# Design review: a nanobody against a bacterial orphan protein

The starting design was a nanobody with no reliably modelled position on its target, a bacterial orphan protein or possibly one domain of it.

Target: MKKYIFLTITLLLTFSLQAKNSESSLKYCLNIEKASEAIMKLRQAGYPLQKTMETHRRFFKGNDSFSSDVMEKLIFKAYQTPKYEYKKEEIINEFKNKNYLQCLIQTRE

Starting nanobody: QVQLVESGGGSVQAGGSLRLSCAASGYTSLNYYIAWFRQAPGKGDERVAVISAATGYTNYADSVKGRFTISQDNAKNTVYLQMNSLKPEDTALYYCASPDLDSDPPMTINWGQGTQVTVSS

Structure prediction before any mutation:
């Protein structure tokens, strides 16, 4: 059993992900936060998922995999959240902060 | 208010090049999609190219791949469309569009008025 080899490979993979952090990564994560806020505002205002997806699809088609995939994930996450009658601003802020934090963890050194 | 203003259109012979500019004002960040659309006489509009302001990712209509390049200058809030090897079929009104993440409601699409491109044989 090569227990130490497996552990070393795991540590190297973790280190490589951390080394990708940069100023562009921080700016990217701020952009994810702002997109998250806008999308959750639409959700909490009762804007239909179909209409939100139509706006997204007008700008992206088929093979726009990276940017389309990220934005679609944010839209789906927002629309899986219930629409609330009260505390909409708190729900919106929690959503954007969670996505911003998740982005920083994945991309920050 | 967010405004999109196109420039750089004109007349050119087939095989020529043009560079269109889309100047965005009132946007506060790089988290918008910006796309170029075109509409030829008697046809519906076609999304020609798109750039994700968040990631820099680009995509193109099949009809322009290899000939057109979309790019951005973050310092000037300007998106460019470099059009090379132009064909008469590229004759159209070219306009840019972007969803406004700061609008009410968010994601309202802002449309430019357009710039005419005419490619002669």
């Amino acid at each position: 059993m090569k227990k130490y080899i497996f552990l070393t490979i795991t540590l190297l993979l973790t280190f490589s992900l951390q080394a990708k952090n940069s100023e562009s990564s921080l700016k990217y994560c701020l952009n994810i936060e702002k997109a998250s806020e806008a999308i959750m505002k639409l959700r909490q205002a009762g804007y239909p998922l179909q209409k939100t997806m139509e706006t997204h699809r007008r700008f992206f088609k088929g093979n726009d995999s990276f940017s389309s995939d990220v934005m679609e994930k944010l839209i789906f996450k927002a629309y899986q959240t219930p629409k609330y009658e009260y505390k909409k601003e708190e729900i919106i802020n929690e959503f954007k902060n969670k996505n911003y934090l998740q982005c920083l963890i994945q991309t920050r050194e | 208010q967010v405004q999109l203003v196109e420039s750089g259109g004109g007349s050119v012979q087939a095989g020529g090049s043009l560079r269109l500019s889309c100047a965005a004002s009132g946007y506060t960040s790089l988290n918008y999609y910006i796309a170029w659309f075109r509409q030829a006489p008697g046809k519906g509009d076609e999304r020609v190219a798109v750039i994700s302001a968040a990631t820099g990712y680009t995509n193109y209509a099949d009809s322009v791949k290899g000939r057109f390049t979309i790019s951005q200058d973050n310092a000037k809030n300007t998106v460019y469309l470099q059009m090379n090897s132009l064909k008469p079929e590229d004759t159209a009104l070219y306009y840019c569009a972007s969803p406004d993440l700061d609008s009410d409601p968010p994601m309202t699409i802002n449309w430019g008025q357009g710039t005419q491109v005419t490619v002669s044989s």

All structures and outcomes here came from computation, and no affinity was measured. Residues are numbered sequentially along each chain, with no antibody numbering scheme. Every edit was made in the binder, and each mutant was compared with the working design, the best one up to that point.

## The CDR loops

With serine 29 to tyrosine in CDR1 and serine 98 to lysine in CDR3, the predicted strength of binding persisted at about the same level. Neither version had a dependable pose, and the starting design stayed.

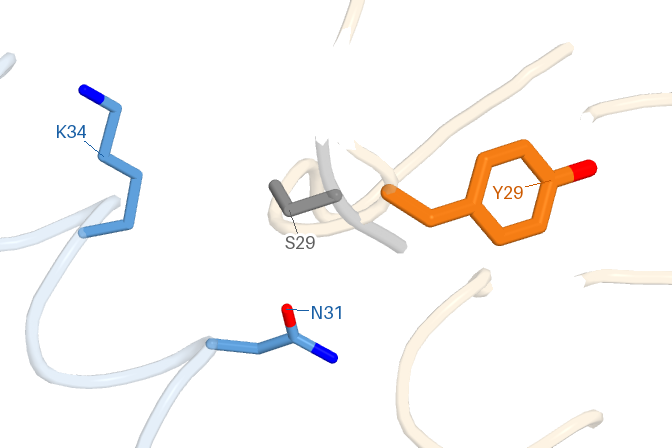
Serine 29 to tyrosine with target Asn31 and Lys34, showing the old side chain in gray, the new one in orange and the target in blue. Throughout, dashed lines are the polar contacts of just the one model drawn; the discussion ignores those that don't recur across predictions.

The mutant with leucine 30 to lysine in CDR1 and tyrosine 57 to arginine in CDR2 was dropped, as it was predicted to bind worse. Its placement remained uncertain, leaving no contacts to explain the loss.

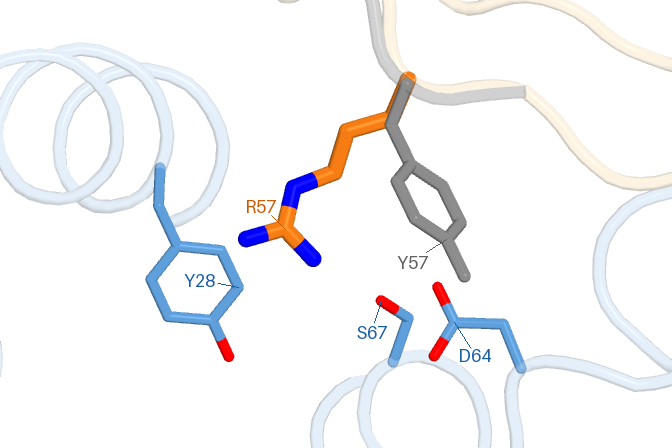
Tyrosine 57 to arginine with target Tyr28, Asp64 and Ser67, the old binder laid onto the new pose.

For the binder carrying valine 50 to tryptophan in CDR2 and alanine 97 to leucine in CDR3, the modelled association was disfavored. Both edits added bulk, but without a settled pose the cause was unclear. Neither was kept.

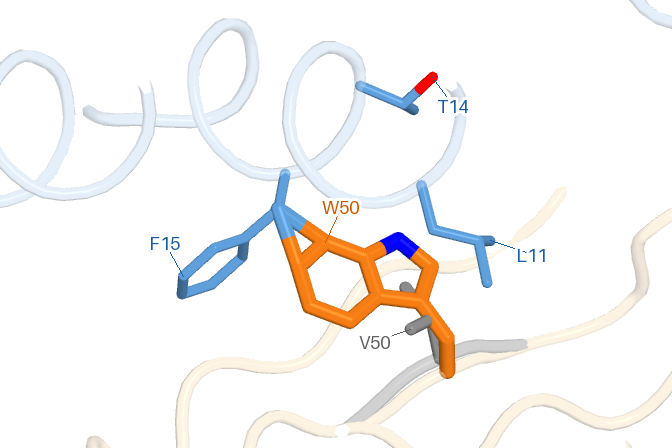
Valine 50 to tryptophan with target Leu11, Thr14 and Phe15, the old binder laid onto the new pose.

Tyrosine 57 to arginine on its own was classed as affinity-enhancing in the prediction. A pose emerged in which binder Arg57 lay against target Phe66, a pairing that may suit arginine's flat, charged end. This became the working design. It also suggested that lysine at binder position 30 had caused the earlier pair's loss.

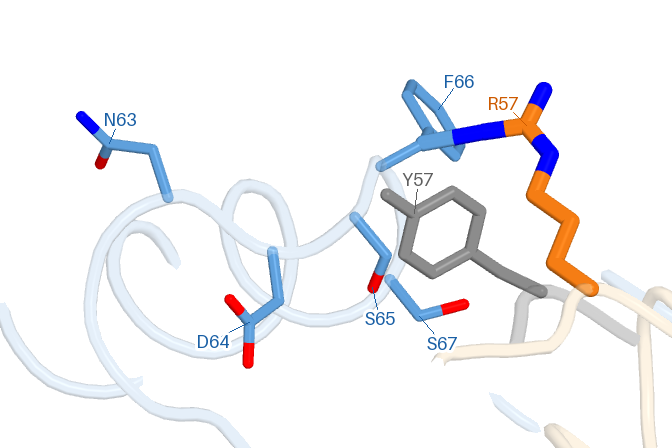
Tyrosine 57 to arginine with target Asn63, Asp64, Ser65, Phe66 and Ser67.

## Around target Phe59 and Asp64

With asparagine 59 to lysine in CDR2 and serine 98 to tyrosine, predicted binding improved. Binder Asn59 had rested on target Asp64, whereas the lysine only grazed target Phe60, Asn63 and Asp64. Binder position 98 brushed target Phe59 before and after. A hydrogen bond appeared between binder Tyr32 and target His56, so the benefit may have been indirect. Both edits were carried forward.

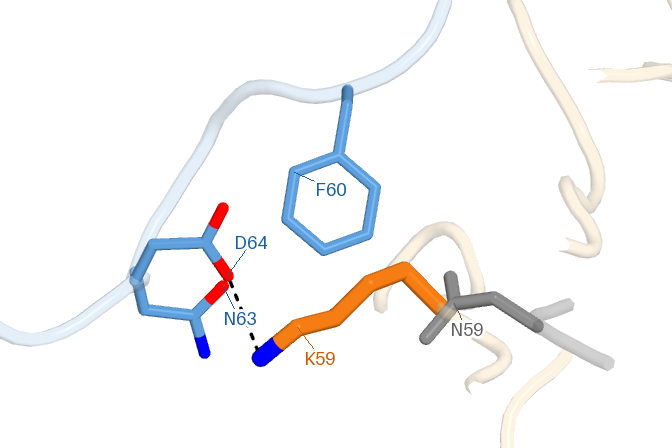
Asparagine 59 to lysine with target Phe60, Asn63 and Asp64.

Under alanine 97 to tryptophan and proline 105 to phenylalanine, both in CDR3, computed binding was far worse. The alanine had sat against target Phe59 and the proline against target Tyr47, and the mutant lost any reliable pose. Large rings may not have fitted one or both sites, and the pair was discarded.

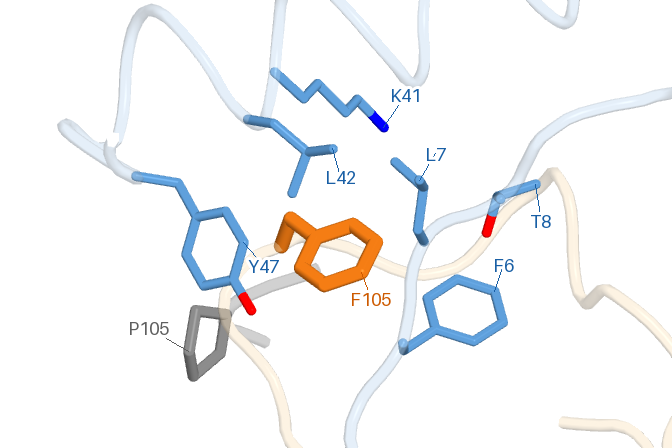
Proline 105 to phenylalanine with target Phe6, Leu7, Thr8, Lys41, Leu42 and Tyr47.

With lysine 59 back to asparagine and proline 99 to leucine in CDR3, the predicted strength of binding grew. The asparagine hydrogen-bonded to target Asp64. The leucine reached target Phe59 and Phe60, where proline had met only Phe59, plausibly making better use of that hydrophobic surface.

The pose also shifted. Binder Tyr33 gained a hydrogen bond to target Asn31, binder Thr55 met the same residue, and binder Arg57 reached target Tyr28. Binder Tyr32 left target His56 and Met71, and binder Arg47 left target Phe59. Both edits entered the working design, though their separate shares were unknown.

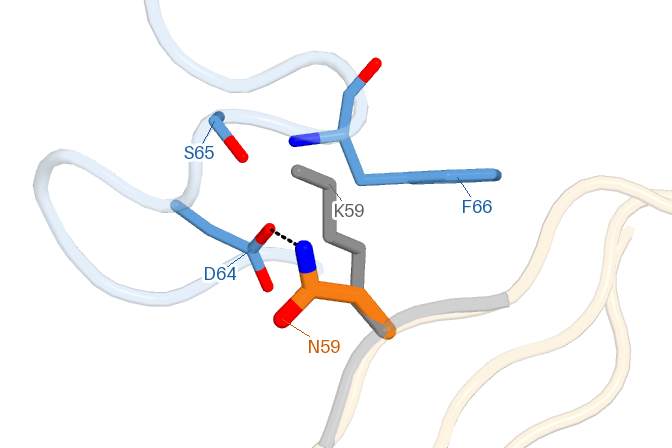
Lysine 59 to asparagine with target Asp64, Ser65 and Phe66, the old binder laid onto the new pose.

The mutant with threonine 58 to valine in CDR2 and tyrosine 98 back to serine was a keeper, predicted to bind far better. Binder position 58 made no lasting target contact in either form, and position 98 still only skimmed target Phe59. The contacts did not explain this large gain.

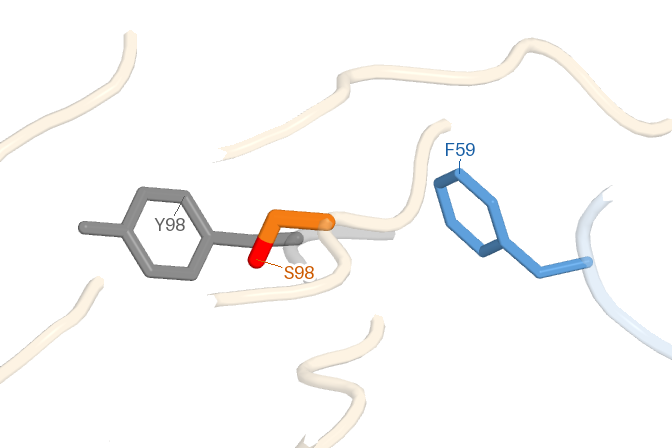
Tyrosine 98 to serine with target Phe59.

For the binder carrying tyrosine 33 to tryptophan in CDR1, the modelled association was on par with the working design. The larger ring kept contact with target Asn31, Phe59 and Phe60 and added Met71, while binder Ile109 reached target Arg58. However, the hydrogen bond to target Asn31 disappeared, perhaps offsetting the extra packing. The tyrosine stayed.

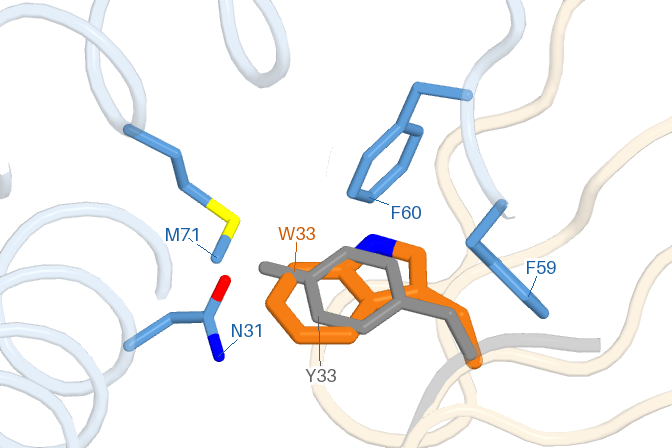
Tyrosine 33 to tryptophan with target Asn31, Phe59, Phe60 and Met71.

Asparagine 59 to aspartate with aspartate 102 to glycine in CDR3 was classed as strongly affinity-reducing in the prediction. The new aspartate made only slight contact with target Asp64, as might be expected of like charges, and the glycine gave up a salt bridge to target Lys34. Either edit could have been costly. New contacts from binder Phe37 to target Arg58 and binder Arg47 to the backbone of target Phe59 did not compensate, and the mutant was set aside.

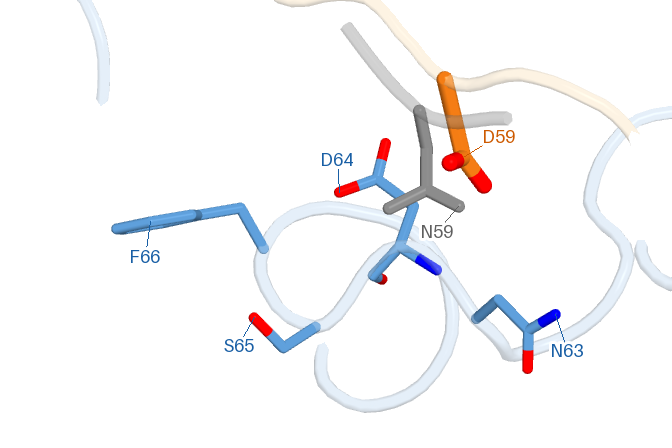
Asparagine 59 to aspartate with target Asn63, Asp64, Ser65 and Phe66.

## CDR3 and the target surface from Lys34 to Tyr47

With leucine 101 to proline and proline 105 to leucine, predicted binding deteriorated sharply. Binder Leu101 had covered target Lys34, Ala35 and Ala38 along a helix, and binder Pro105 had rested on target Tyr47. The mutant could not be placed with confidence and was not kept. Moving a proline may have reshaped the loop as well as removing that packing.

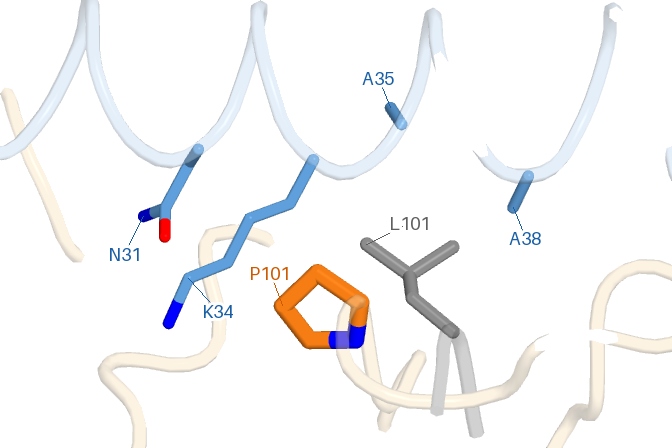
Leucine 101 to proline with target Asn31, Lys34, Ala35 and Ala38.

Under leucine 99 to arginine and leucine 101 to glutamate, computed binding was far worse. The arginine stayed on target Phe59 and Phe60 and hydrogen-bonded to the backbone of target Thr55, but the glutamate kept only a faint contact with target Ala38. Binder Asp102 lost its salt bridge and binder Arg57 left target Tyr28, although binder Phe37 and Arg47 gained contacts. Charges probably suited these largely nonpolar sites poorly, and both leucines were retained.

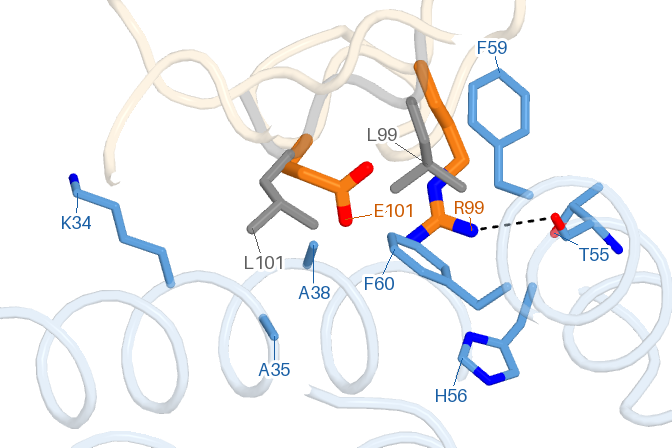
Leucine 99 to arginine and leucine 101 to glutamate with target Lys34, Ala35, Ala38, Thr55, His56, Phe59 and Phe60.

With proline 106 to aspartate, the predicted strength of binding shrank greatly. The proline had nestled against target Ala38, Lys41 and Leu42, and this single edit left no dependable pose. Despite the nearby lysine, the site appeared to need proline's nonpolar ring or its hold on the backbone, so the proline stayed.

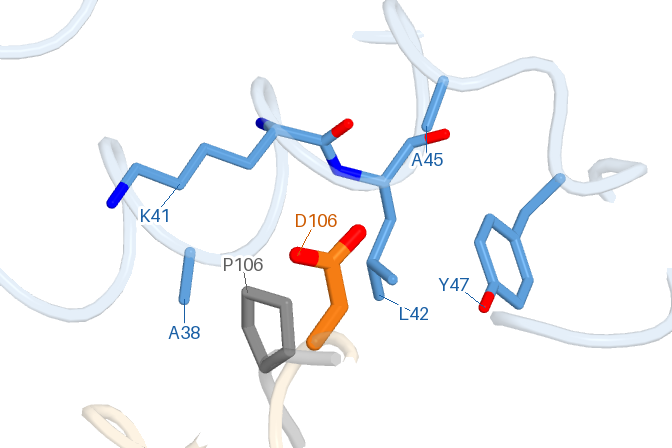
Proline 106 to aspartate with target Ala38, Lys41, Leu42, Ala45 and Tyr47, the mutant laid onto the earlier design's pose.

The mutant with alanine 97 to serine and proline 106 to tyrosine was dropped, being predicted to bind far worse. The pose again became uncertain. Losing the proline could have been enough, though a more polar binder residue against target Phe59 may have contributed.

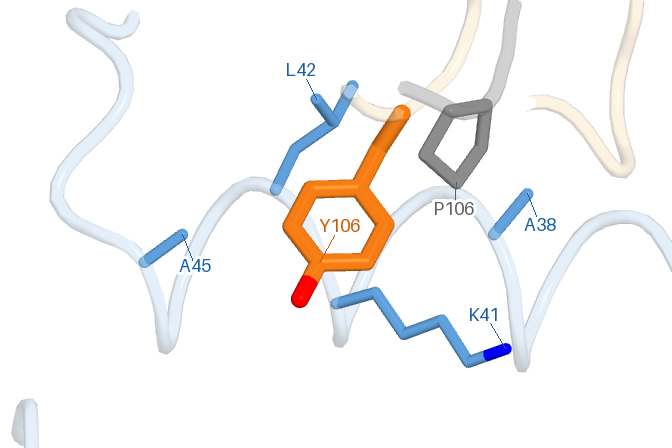
Proline 106 to tyrosine with target Ala38, Lys41, Leu42 and Ala45.

## Target Tyr28, Phe66 and Tyr47

For the binder carrying arginine 57 back to tyrosine and leucine 99 back to proline, the modelled association was strongly disfavored. The tyrosine lay on target Ser65 and Ser67 instead of Tyr28 and Phe66, and the proline did not reach target Phe60. Binder Leu101 lost target Ala35, binder Thr55 moved from target Asn31 to Tyr28, and binder Phe37 gained target Arg58. Reduced contact with the target's aromatic rings was a plausible cause, and neither reversal was kept.

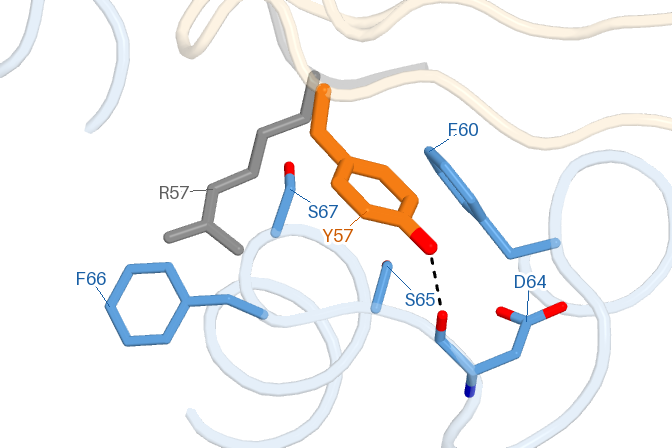
Arginine 57 to tyrosine with target Phe60, Asp64, Ser65, Phe66 and Ser67, the old binder laid onto the new pose.

Asparagine 31 to glutamine in CDR1 with proline 105 to arginine was classed as strongly affinity-reducing in the prediction. The old residues had contacted target Lys34 and Tyr47 respectively, and neither replacement held a stable contact. Binder Leu101 also left target Lys34, binder Pro106 left target Lys41, and binder Thr55 moved from target Asn31 to Tyr28. The fit along the helix seemed to have loosened, and the mutant was discarded.

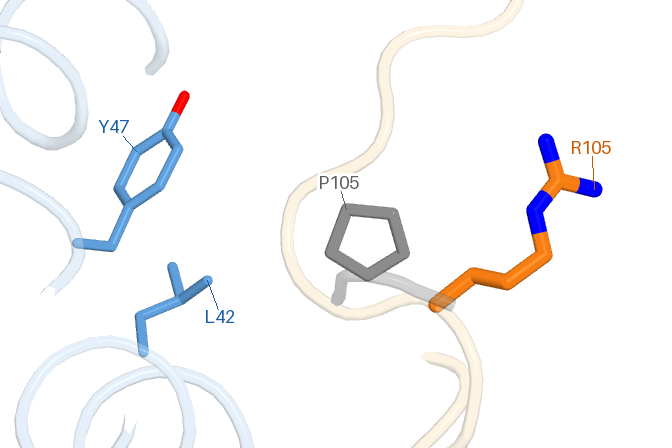
Proline 105 to arginine with target Leu42 and Tyr47.

## The overall best design

The best design carried tyrosine 57 to arginine, threonine 58 to valine and proline 99 to leucine. It was predicted to bind far better than the start, with a confidently modelled interface.

Final nanobody: QVQLVESGGGSVQAGGSLRLSCAASGYTSLNYYIAWFRQAPGKGDERVAVISAATGRVNYADSVKGRFTISQDNAKNTVYLQMNSLKPEDTALYYCASLDLDSDPPMTINWGQGTQVTVSS

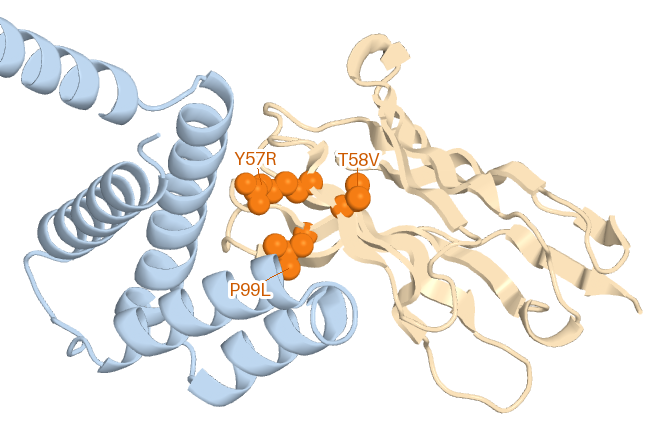
The whole final complex, with the target in pale blue, the binder in pale orange and the side chains that differ from the start as orange spheres.

## What the target wants from a binder

The predictions favored hydrophobic cover for target Phe59 and Phe60, supplied by binder Leu99 and a tyrosine or tryptophan at position 33. Binder Ala35, Phe37, Ala97 and Ile109 also surrounded target Phe59. Along the target helix from Lys34 to Leu42, they favored binder Leu101 and Pro106 for packing and Asp102 for a salt bridge, with binder Pro105 on target Tyr47. In CDR2, they favored Arg57 against target Tyr28 and Phe66, and a neutral Asn59 beside target Asp64. Binder Val58 and Ser98 were favored as a pair, for unexplained reasons.

The clearest things to avoid were aspartate at binder position 106 and, by inference, lysine at 30. The predictions also disfavored every mutant that replaced binder Ala97, Leu101 or Pro105, put a charge at 99, or combined an acid at 59 with loss of Asp102. Those warnings came from paired edits, so they were less certain for any single position.